Scientist: The target is a TfoX/Sxy family protein from an Omnitrophica bacterium: MSDPGGMKNIGPVSGQWLAAAGITTLDDLQKIGAVEAYGRVCDLGIKPSLNLLWALEGAVRGIPFHALTEDERKSLRERVAERRPQGPCAGHE

The starting binder is a nanobody: QVQLQESGGGLVQAGGSLRLSCAGSGRTSGINVMAWFRQAPGKEREFVSSISLSGGTTVYRDSVKGRFTIARDNAANAVYLQMNSLKPEDTAVYYCAAFALRPKKPYWGQGTQVTVSS

In silico complex, binder last:
Amino acid sequence: MSDPGGMKNIGPVSGQWLAAAGITTLDDLQKIGAVEAYGRVCDLGIKPSLNLLWALEGAVRGIPFHALTEDERKSLRERVAERRPQGPCAGHE
Amino acid sequence: QVQLQESGGGLVQAGGSLRLSCAGSGRTSGINVMAWFRQAPGKEREFVSSISLSGGTTVYRDSVKGRFTIARDNAANAVYLQMNSLKPEDTAVYYCAAFALRPKKPYWGQGTQVTVSS
């Protein structure tokens, strides 16, 4: 089984949801980016927290997710909204 | 708490078709997503396809899009993978998986062998 925990900042629960969306390696994640990966989890009807979005971006860039600035976090939220996920995502708040 | 049993594997010539089934039993009410993975000898297990049980949204590995179709039969508590236009590179053990909010790890079946000869 692929090791979802091999992606930086990704815990076992979040790794399960990514695997369900077909995202099991860092290479998978880097090919599509954090916004698309997060959106695919939402499309499946899983309601991930915004912490997952931060963690995915951190993994893509190779940095801890708490190093993301508020402006970067705002940009990520806006890009998720523009993608229009088919299922529930974290709320607007 | 969830047991998954795959069936429908076998030997088929390239260009042929197979239909895999995965029957779930036990406490299945918490399952959000069901999926197919596969593993060829000496390779890591890889995602093939998944289906959301609430909305029916499907996801496919790029290399199987247009050839494989995942479907759920809610009445039979089962998921299927219709595999058409099979290629030798599709040869693998195919595993059914079920994903829930809890427990954190997915449930896995024991696998069914698919062998595509040229």

Where do they meet?

Colleague: The site spans two helical stretches of the target, V13 to A21 and G39 to L44, and nearby loops. The binder's CDR3 lies against target Q16 and W17, its CDR1 touches L44, and its CDR2 hydrogen-bonds to the backbone of A20, D43 and L44. Structures and outcomes here are computed, not measured, with each edit's effect inferred from how a structure predictor rates the interface.

Scientist: Call the best design so far the template. What does K to R at position 105 do to it?

Colleague: Binder K105, in CDR3, hydrogen-bonds through its backbone to target Q16. Predicted binding is improved, and the edit is kept. R105 only grazes Q16, while the backbone of binder K104 takes over the hydrogen bond, so the gain may come from a shift in the loop.

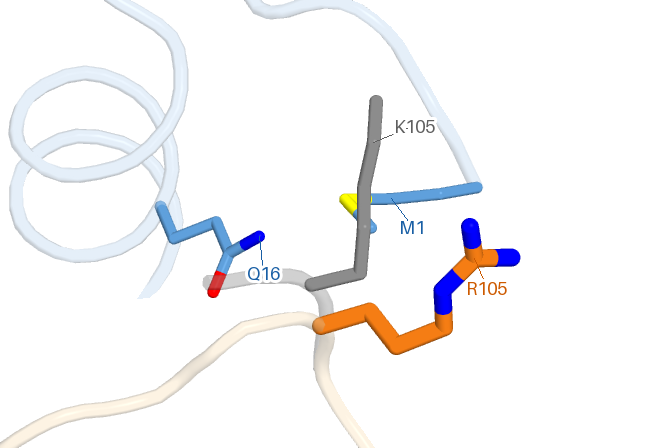
K to R at position 105 near target M1 and Q16, with the old side chain gray, the new one orange and target residues blue. Throughout, dashed lines are the polar contacts of just the one model drawn; only those that persist from model to model count as bonds in the text.

Scientist: And V to W at position 59?

Colleague: Binder V59, in CDR2, scarcely reaches target A21, R40 and L44. This design ranks higher and becomes the template. W59 rests against target R40, D43 and L44, and binder W108 gains contact with target M1. The large ring probably covers helix surface that valine is too short to bury.

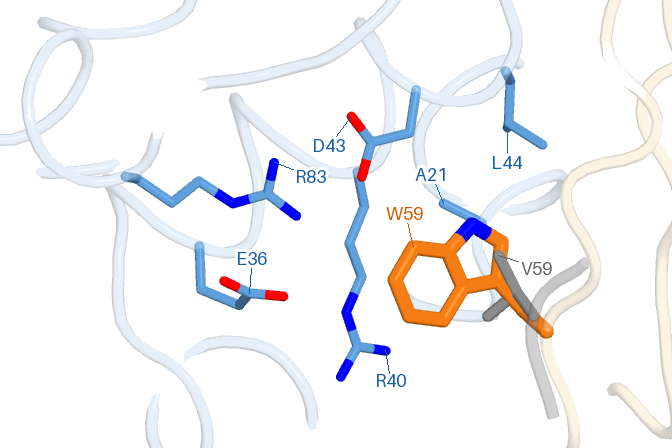
V to W at position 59, with target A21, R40, D43 and L44.

Scientist: What about P to F at position 106?

Colleague: Binder P106, in CDR3, sits against target Q16. Computed binding goes down sharply, so proline stays. The binder cannot be placed reliably, leaving no contacts to interpret. In this template, the loop may need proline's rigidity or lack room for phenylalanine.

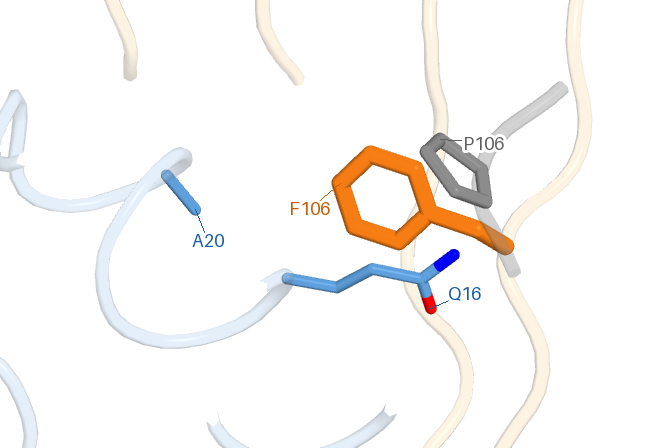
P to F at position 106, with target Q16 and A20.

Scientist: How does G to R at position 55 fare?

Colleague: Binder G55, in CDR2, has no consistent contact with the target. The edit brings a predicted gain and is carried forward. R55 touches target G45 and G87 and hydrogen-bonds to the backbone of Q86, while binder T57 loses its bond to Q86. The long side chain seems to bridge to loops that glycine cannot reach.

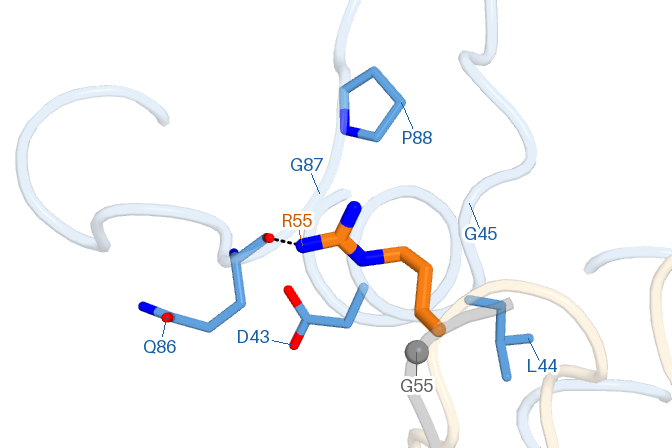
G to R at position 55, with target G45, Q86 and G87.

Scientist: Suppose a design combines S to N at position 50, S to R at position 52 and F to M at position 99.

Colleague: In CDR2, S50 hydrogen-bonds to the backbone of target A20, and S52 to that of L44. In CDR3, F99 lies against target Q16, W17 and A20. The design ranks far lower and is dropped. Its binding geometry is uncertain. Larger residues may not fit so near the target's backbone, but no single edit can be blamed.

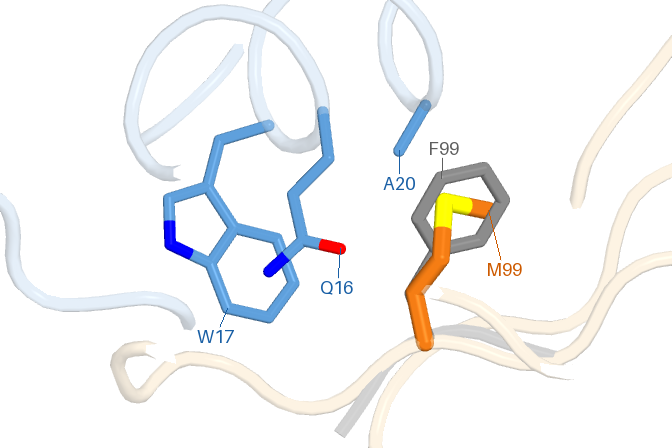
F to M at position 99, overlaid on the earlier pose, with target Q16, W17 and A20.

Scientist: What happens with K to R at position 104?

Colleague: Binder K104, in CDR3, brushes target V13 and Q16. The predicted loss is large, and lysine stays. R104 keeps the charge and makes fuller contact with V13, so the contacts do not explain the result.

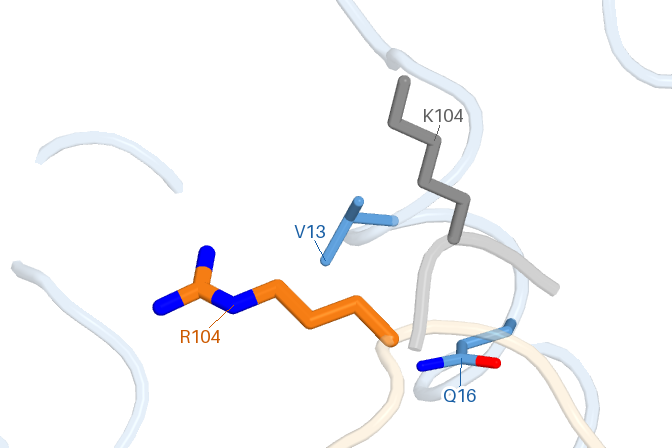
K to R at position 104, with target V13 and Q16.

Scientist: And P to V at position 106?

Colleague: The template's P106 rests on target Q16. Predicted binding is greatly reduced, so the edit is discarded. V106 still meets Q16, but binder N32 loses contact with target I46. That suggests a change here can affect how the other loops sit.

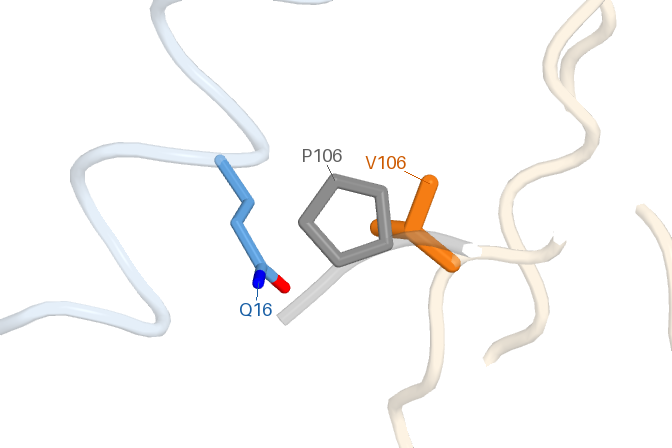
P to V at position 106, beside target Q16.

Scientist: What about R to Y at position 105?

Colleague: Binder R105 makes only glancing contact with target Q16. This design is expected to be a weaker binder, and arginine stays. Y105 touches Q16 just as lightly, so the contacts offer no explanation, though the lost positive charge may matter.

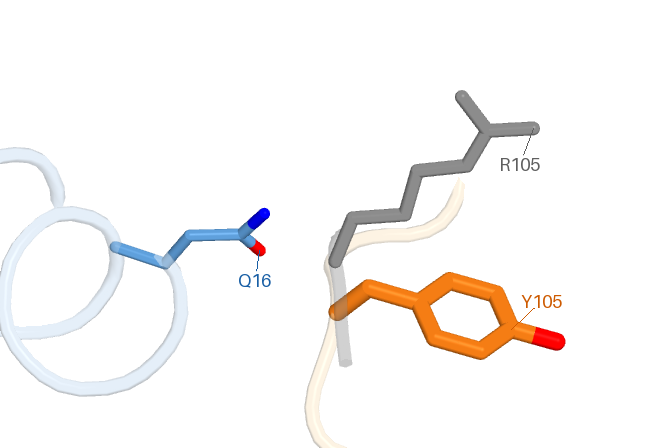
R to Y at position 105, beside target Q16.

Scientist: Take S to G at position 50, A to Y at position 100 and R to E at position 105 together.

Colleague: Binder S50 bonds to the backbone of target A20. In CDR3, A100 skims target Q16 and W17, and R105 skims Q16. Computed binding goes down steeply, and the template stands. No dependable arrangement emerges. Removing a hydroxyl, adding bulk and reversing a charge could each contribute.

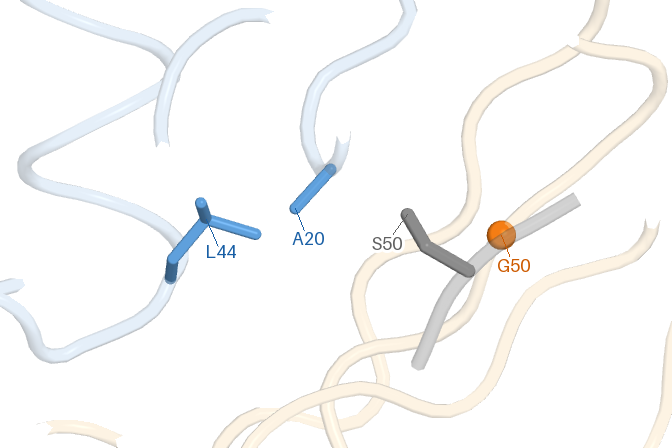
S to G at position 50, with target A20 and L44.

Scientist: What does F to Y at position 99 do?

Colleague: Binder F99 contacts target Q16, W17 and A20. The design ranks lower and is set aside. Y99 keeps those partners, but binder N32 loses target I46. Accommodating the polar hydroxyl may nudge the binder out of position.

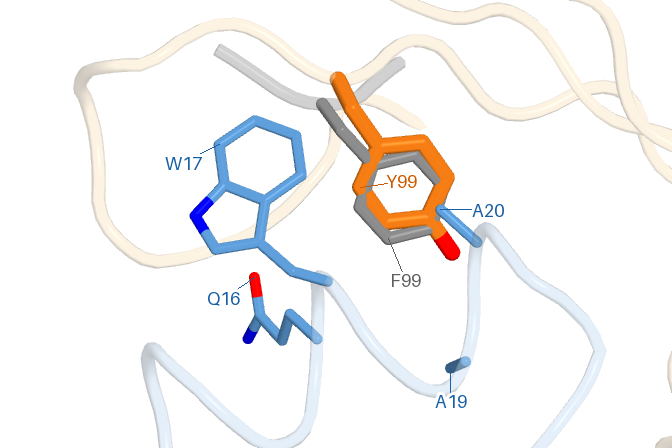
F to Y at position 99, with target Q16, W17, A19 and A20.

Scientist: And F to L at position 99?

Colleague: This replaces the same ring against target Q16, W17 and A20. The result is a large predicted loss, so F99 remains. The prediction finds no trustworthy placement. Leucine is hydrophobic but smaller, and with these neighbours it may leave the patch underfilled.

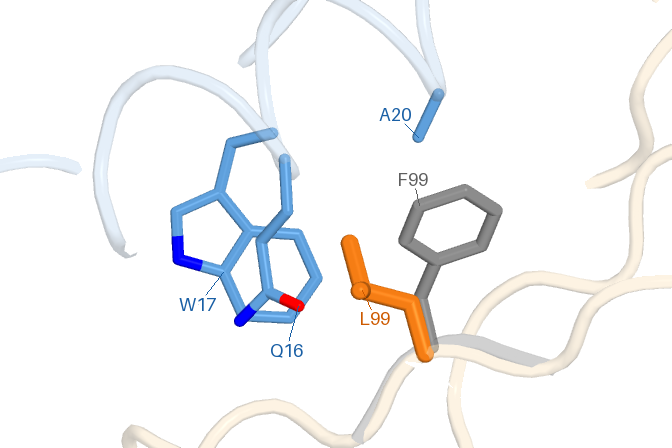
F to L at position 99, overlaid on the earlier pose, with target Q16, W17 and A20.

Scientist: How about L to P at position 101?

Colleague: Binder L101, in CDR3, leans on target W17. The design is expected to be a much weaker binder and is not kept. Its position on the target is unresolved. Proline shortens the hydrophobic reach and constrains the backbone, either of which could disturb the loop's fit.

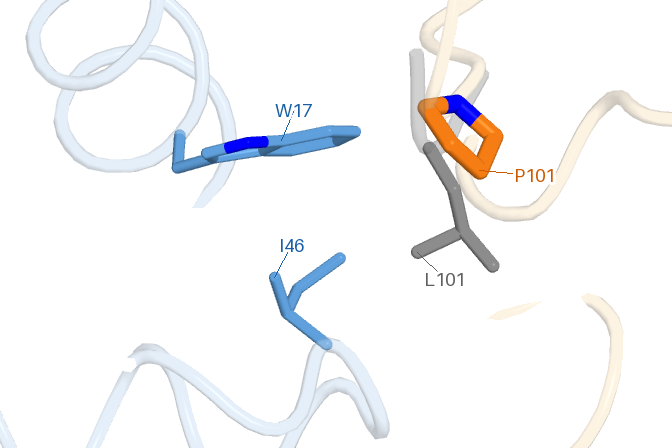
L to P at position 101, overlaid on the earlier pose, with target W17 and I46.

Scientist: What comes of W to V at position 59, P to E at position 103 and K to P at position 104?

Colleague: Binder W59 covers target R40, D43 and L44. In CDR3, P103 grazes target Q16, and K104 grazes V13 and Q16. Predicted binding is much reduced, leaving the template as it is. There is no reliable model of the complex. Restoring valine plausibly undoes the earlier gain, but its share cannot be separated from the CDR3 edits.

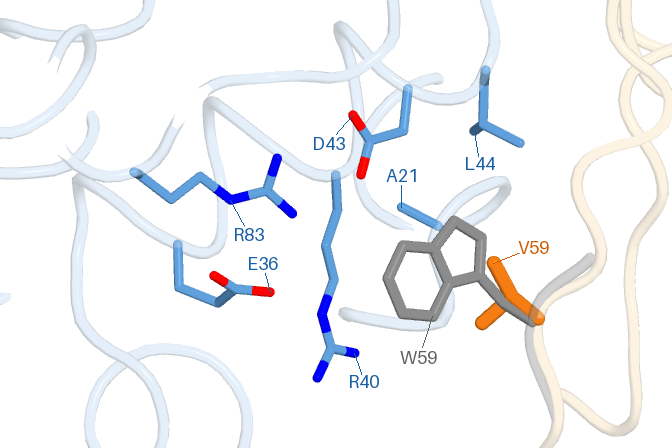
W to V at position 59, overlaid on the earlier pose, with target R40, D43 and L44.

Scientist: And N to D at position 32, S to D at position 50 and L to Y at position 101?

Colleague: Binder N32, in CDR1, touches target I46, while binder S50 bonds to the backbone of A20 and binder L101 meets W17. The design ranks far lower, and none of its edits is kept. It cannot be positioned with confidence. Burying negative charges by a largely nonpolar surface may be costly, though the tyrosine could also be responsible.

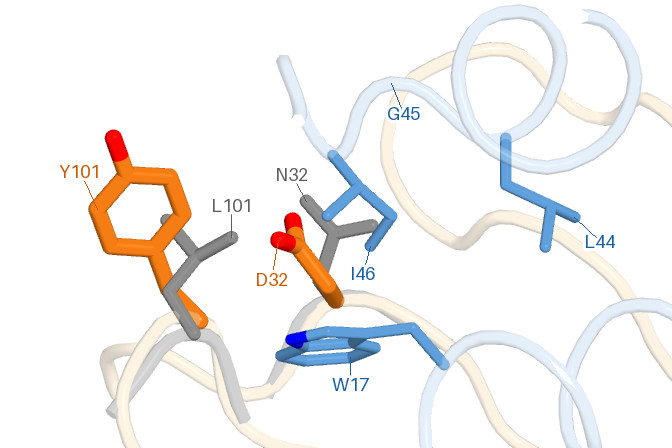
L to Y at position 101 and N to D at position 32, overlaid on the earlier pose, with target W17 and I46.

Scientist: What about N to Q at position 32?

Colleague: Binder N32 lies against target I46. Computed binding goes up, and Q32 joins the template. It keeps I46 and also reaches target W17. The extra methylene probably lets it span both without introducing a charge.

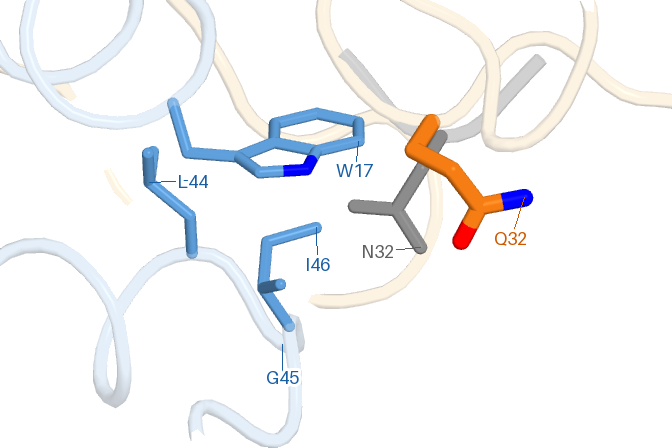
N to Q at position 32, with target W17 and I46.

Scientist: On this template, what does P to F at position 106 do?

Colleague: Binder P106 now only brushes target Q16. The predicted loss is again large, and proline stays. No convincing placement appears, so Q32 is evidently not enough to accommodate the ring.

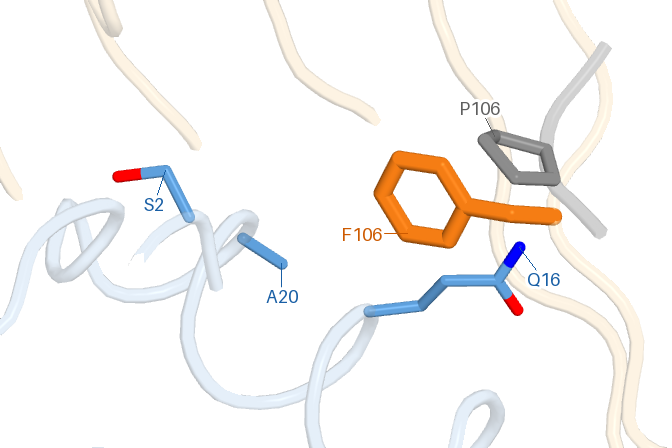
P to F at position 106, with target S2, Q16 and A20.

Scientist: And F to L at position 99 on this template?

Colleague: Binder F99 still sits against target Q16, W17 and A20. Predicted binding is sharply reduced, and the edit is dropped. The geometry is again uncertain, and underfilling remains a possible reason.

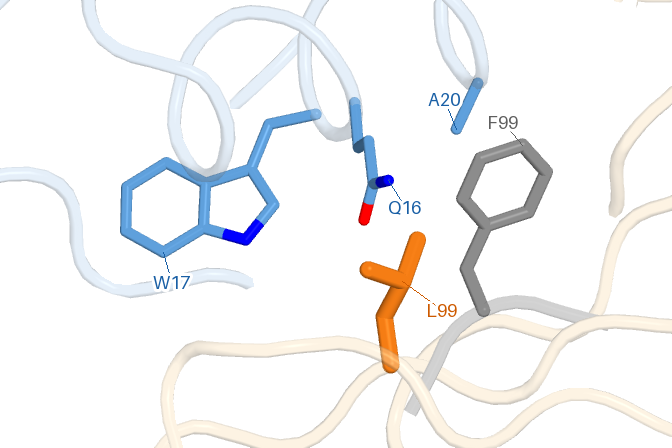
F to L at position 99, with target Q16, W17 and A20.

Scientist: Consider Q to M at position 32, T to Y at position 57 and W to H at position 59.

Colleague: Binder Q32 contacts target W17 and I46. In CDR2, T57 touches target D43 and bonds to its backbone, while W59 covers A21, R40, D43 and L44. Computed binding goes down a long way, so the template holds.

M32 keeps only I46, H59 loses D43, and Y57 still touches D43 but bonds to the backbone of target Q86 instead. Binder R55 also loses target L44 and G45. Thinner contact around this helix end may explain the loss, though no edit is isolated.

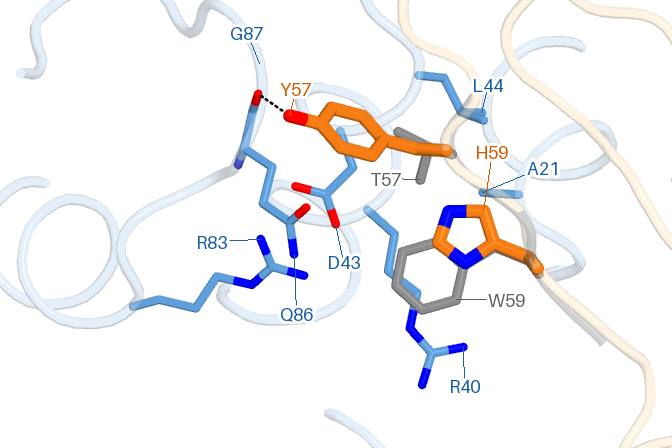
W to H at position 59 and T to Y at position 57, with target R40, D43, L44 and Q86.

Scientist: What about W to Y at position 59, F to L at position 99 and P to F at position 106?

Colleague: Binder W59 covers target A21, R40, D43 and L44. Binder F99 meets Q16, W17 and A20, and binder P106 grazes Q16. The design ranks higher and becomes the template.

Y59 touches target A21, R40 and L44 and hydrogen-bonds to the backbone of R40. L99 lies against target W17 and I46, and F106 against Q16. Binder Q32 trades W17 and I46 for target G45 and a bond to the backbone of L44. Binder L101 gains I46, and binder F47 loses A21.

L99 and F106 each bring a large predicted loss alone, so they may compensate for each other, with the smaller leucine making room for the new ring. The pair never appears without Y59, however, so the credit belongs to the combination.

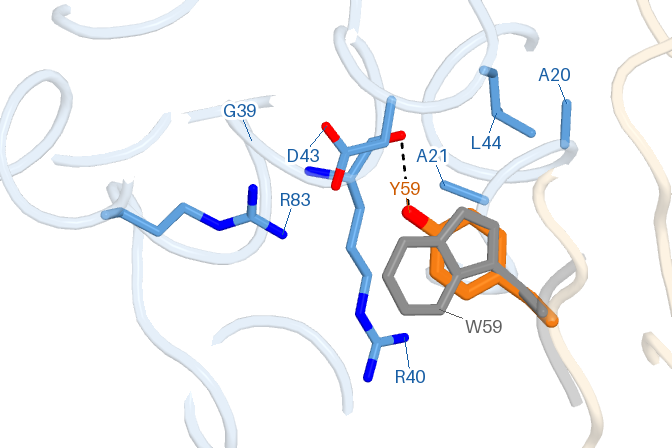
W to Y at position 59, with target A21, R40, D43 and L44.

Scientist: Which design is best overall?

Colleague: That one, which ranks far higher than the start and has a confidently predicted interface. It carries Q32, R55, Y59, L99, R105 and F106: QVQLQESGGGLVQAGGSLRLSCAGSGRTSGIQVMAWFRQAPGKEREFVSSISLSRGTTYYRDSVKGRFTIARDNAANAVYLQMNSLKPEDTAVYYCAALALRPKRFYWGQGTQVTVSS

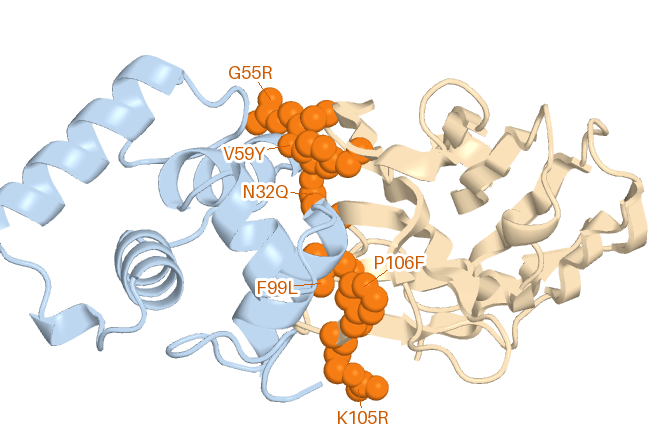
The whole final complex, with the target pale blue, the binder pale orange and side chains that differ from the start as orange spheres.

Scientist: So what does this target want from a binder?

Colleague: The predictions favor hydrogen bonds to its backbone, surrounded by nonpolar contact. Small hydroxyl residues at binder positions 50, 52 and 57 bond to target A20, L44 and D43, respectively. A large aromatic at 59 covers the helix around target R40, while glutamine at 32 and arginine at 55 reach the loop at G45. Binder V33, F37 and F47 supply hydrophobic cover over target A19, A20, G22 and L44.

In CDR3, the predictions favor hydrophobic residues at 99 and 101 against target W17 and I46, with lysine at 104 and arginine at 105. Positions 99 and 106 appear best chosen together: F99 with P106, or L99 with F106 alongside Y59.

They disfavor changing either of those alone, as well as proline at 101, arginine at 104 and tyrosine at 105. Designs replacing the hydroxyl residues at 50, 52 or 57 also rank far lower, though that evidence comes only from combined edits.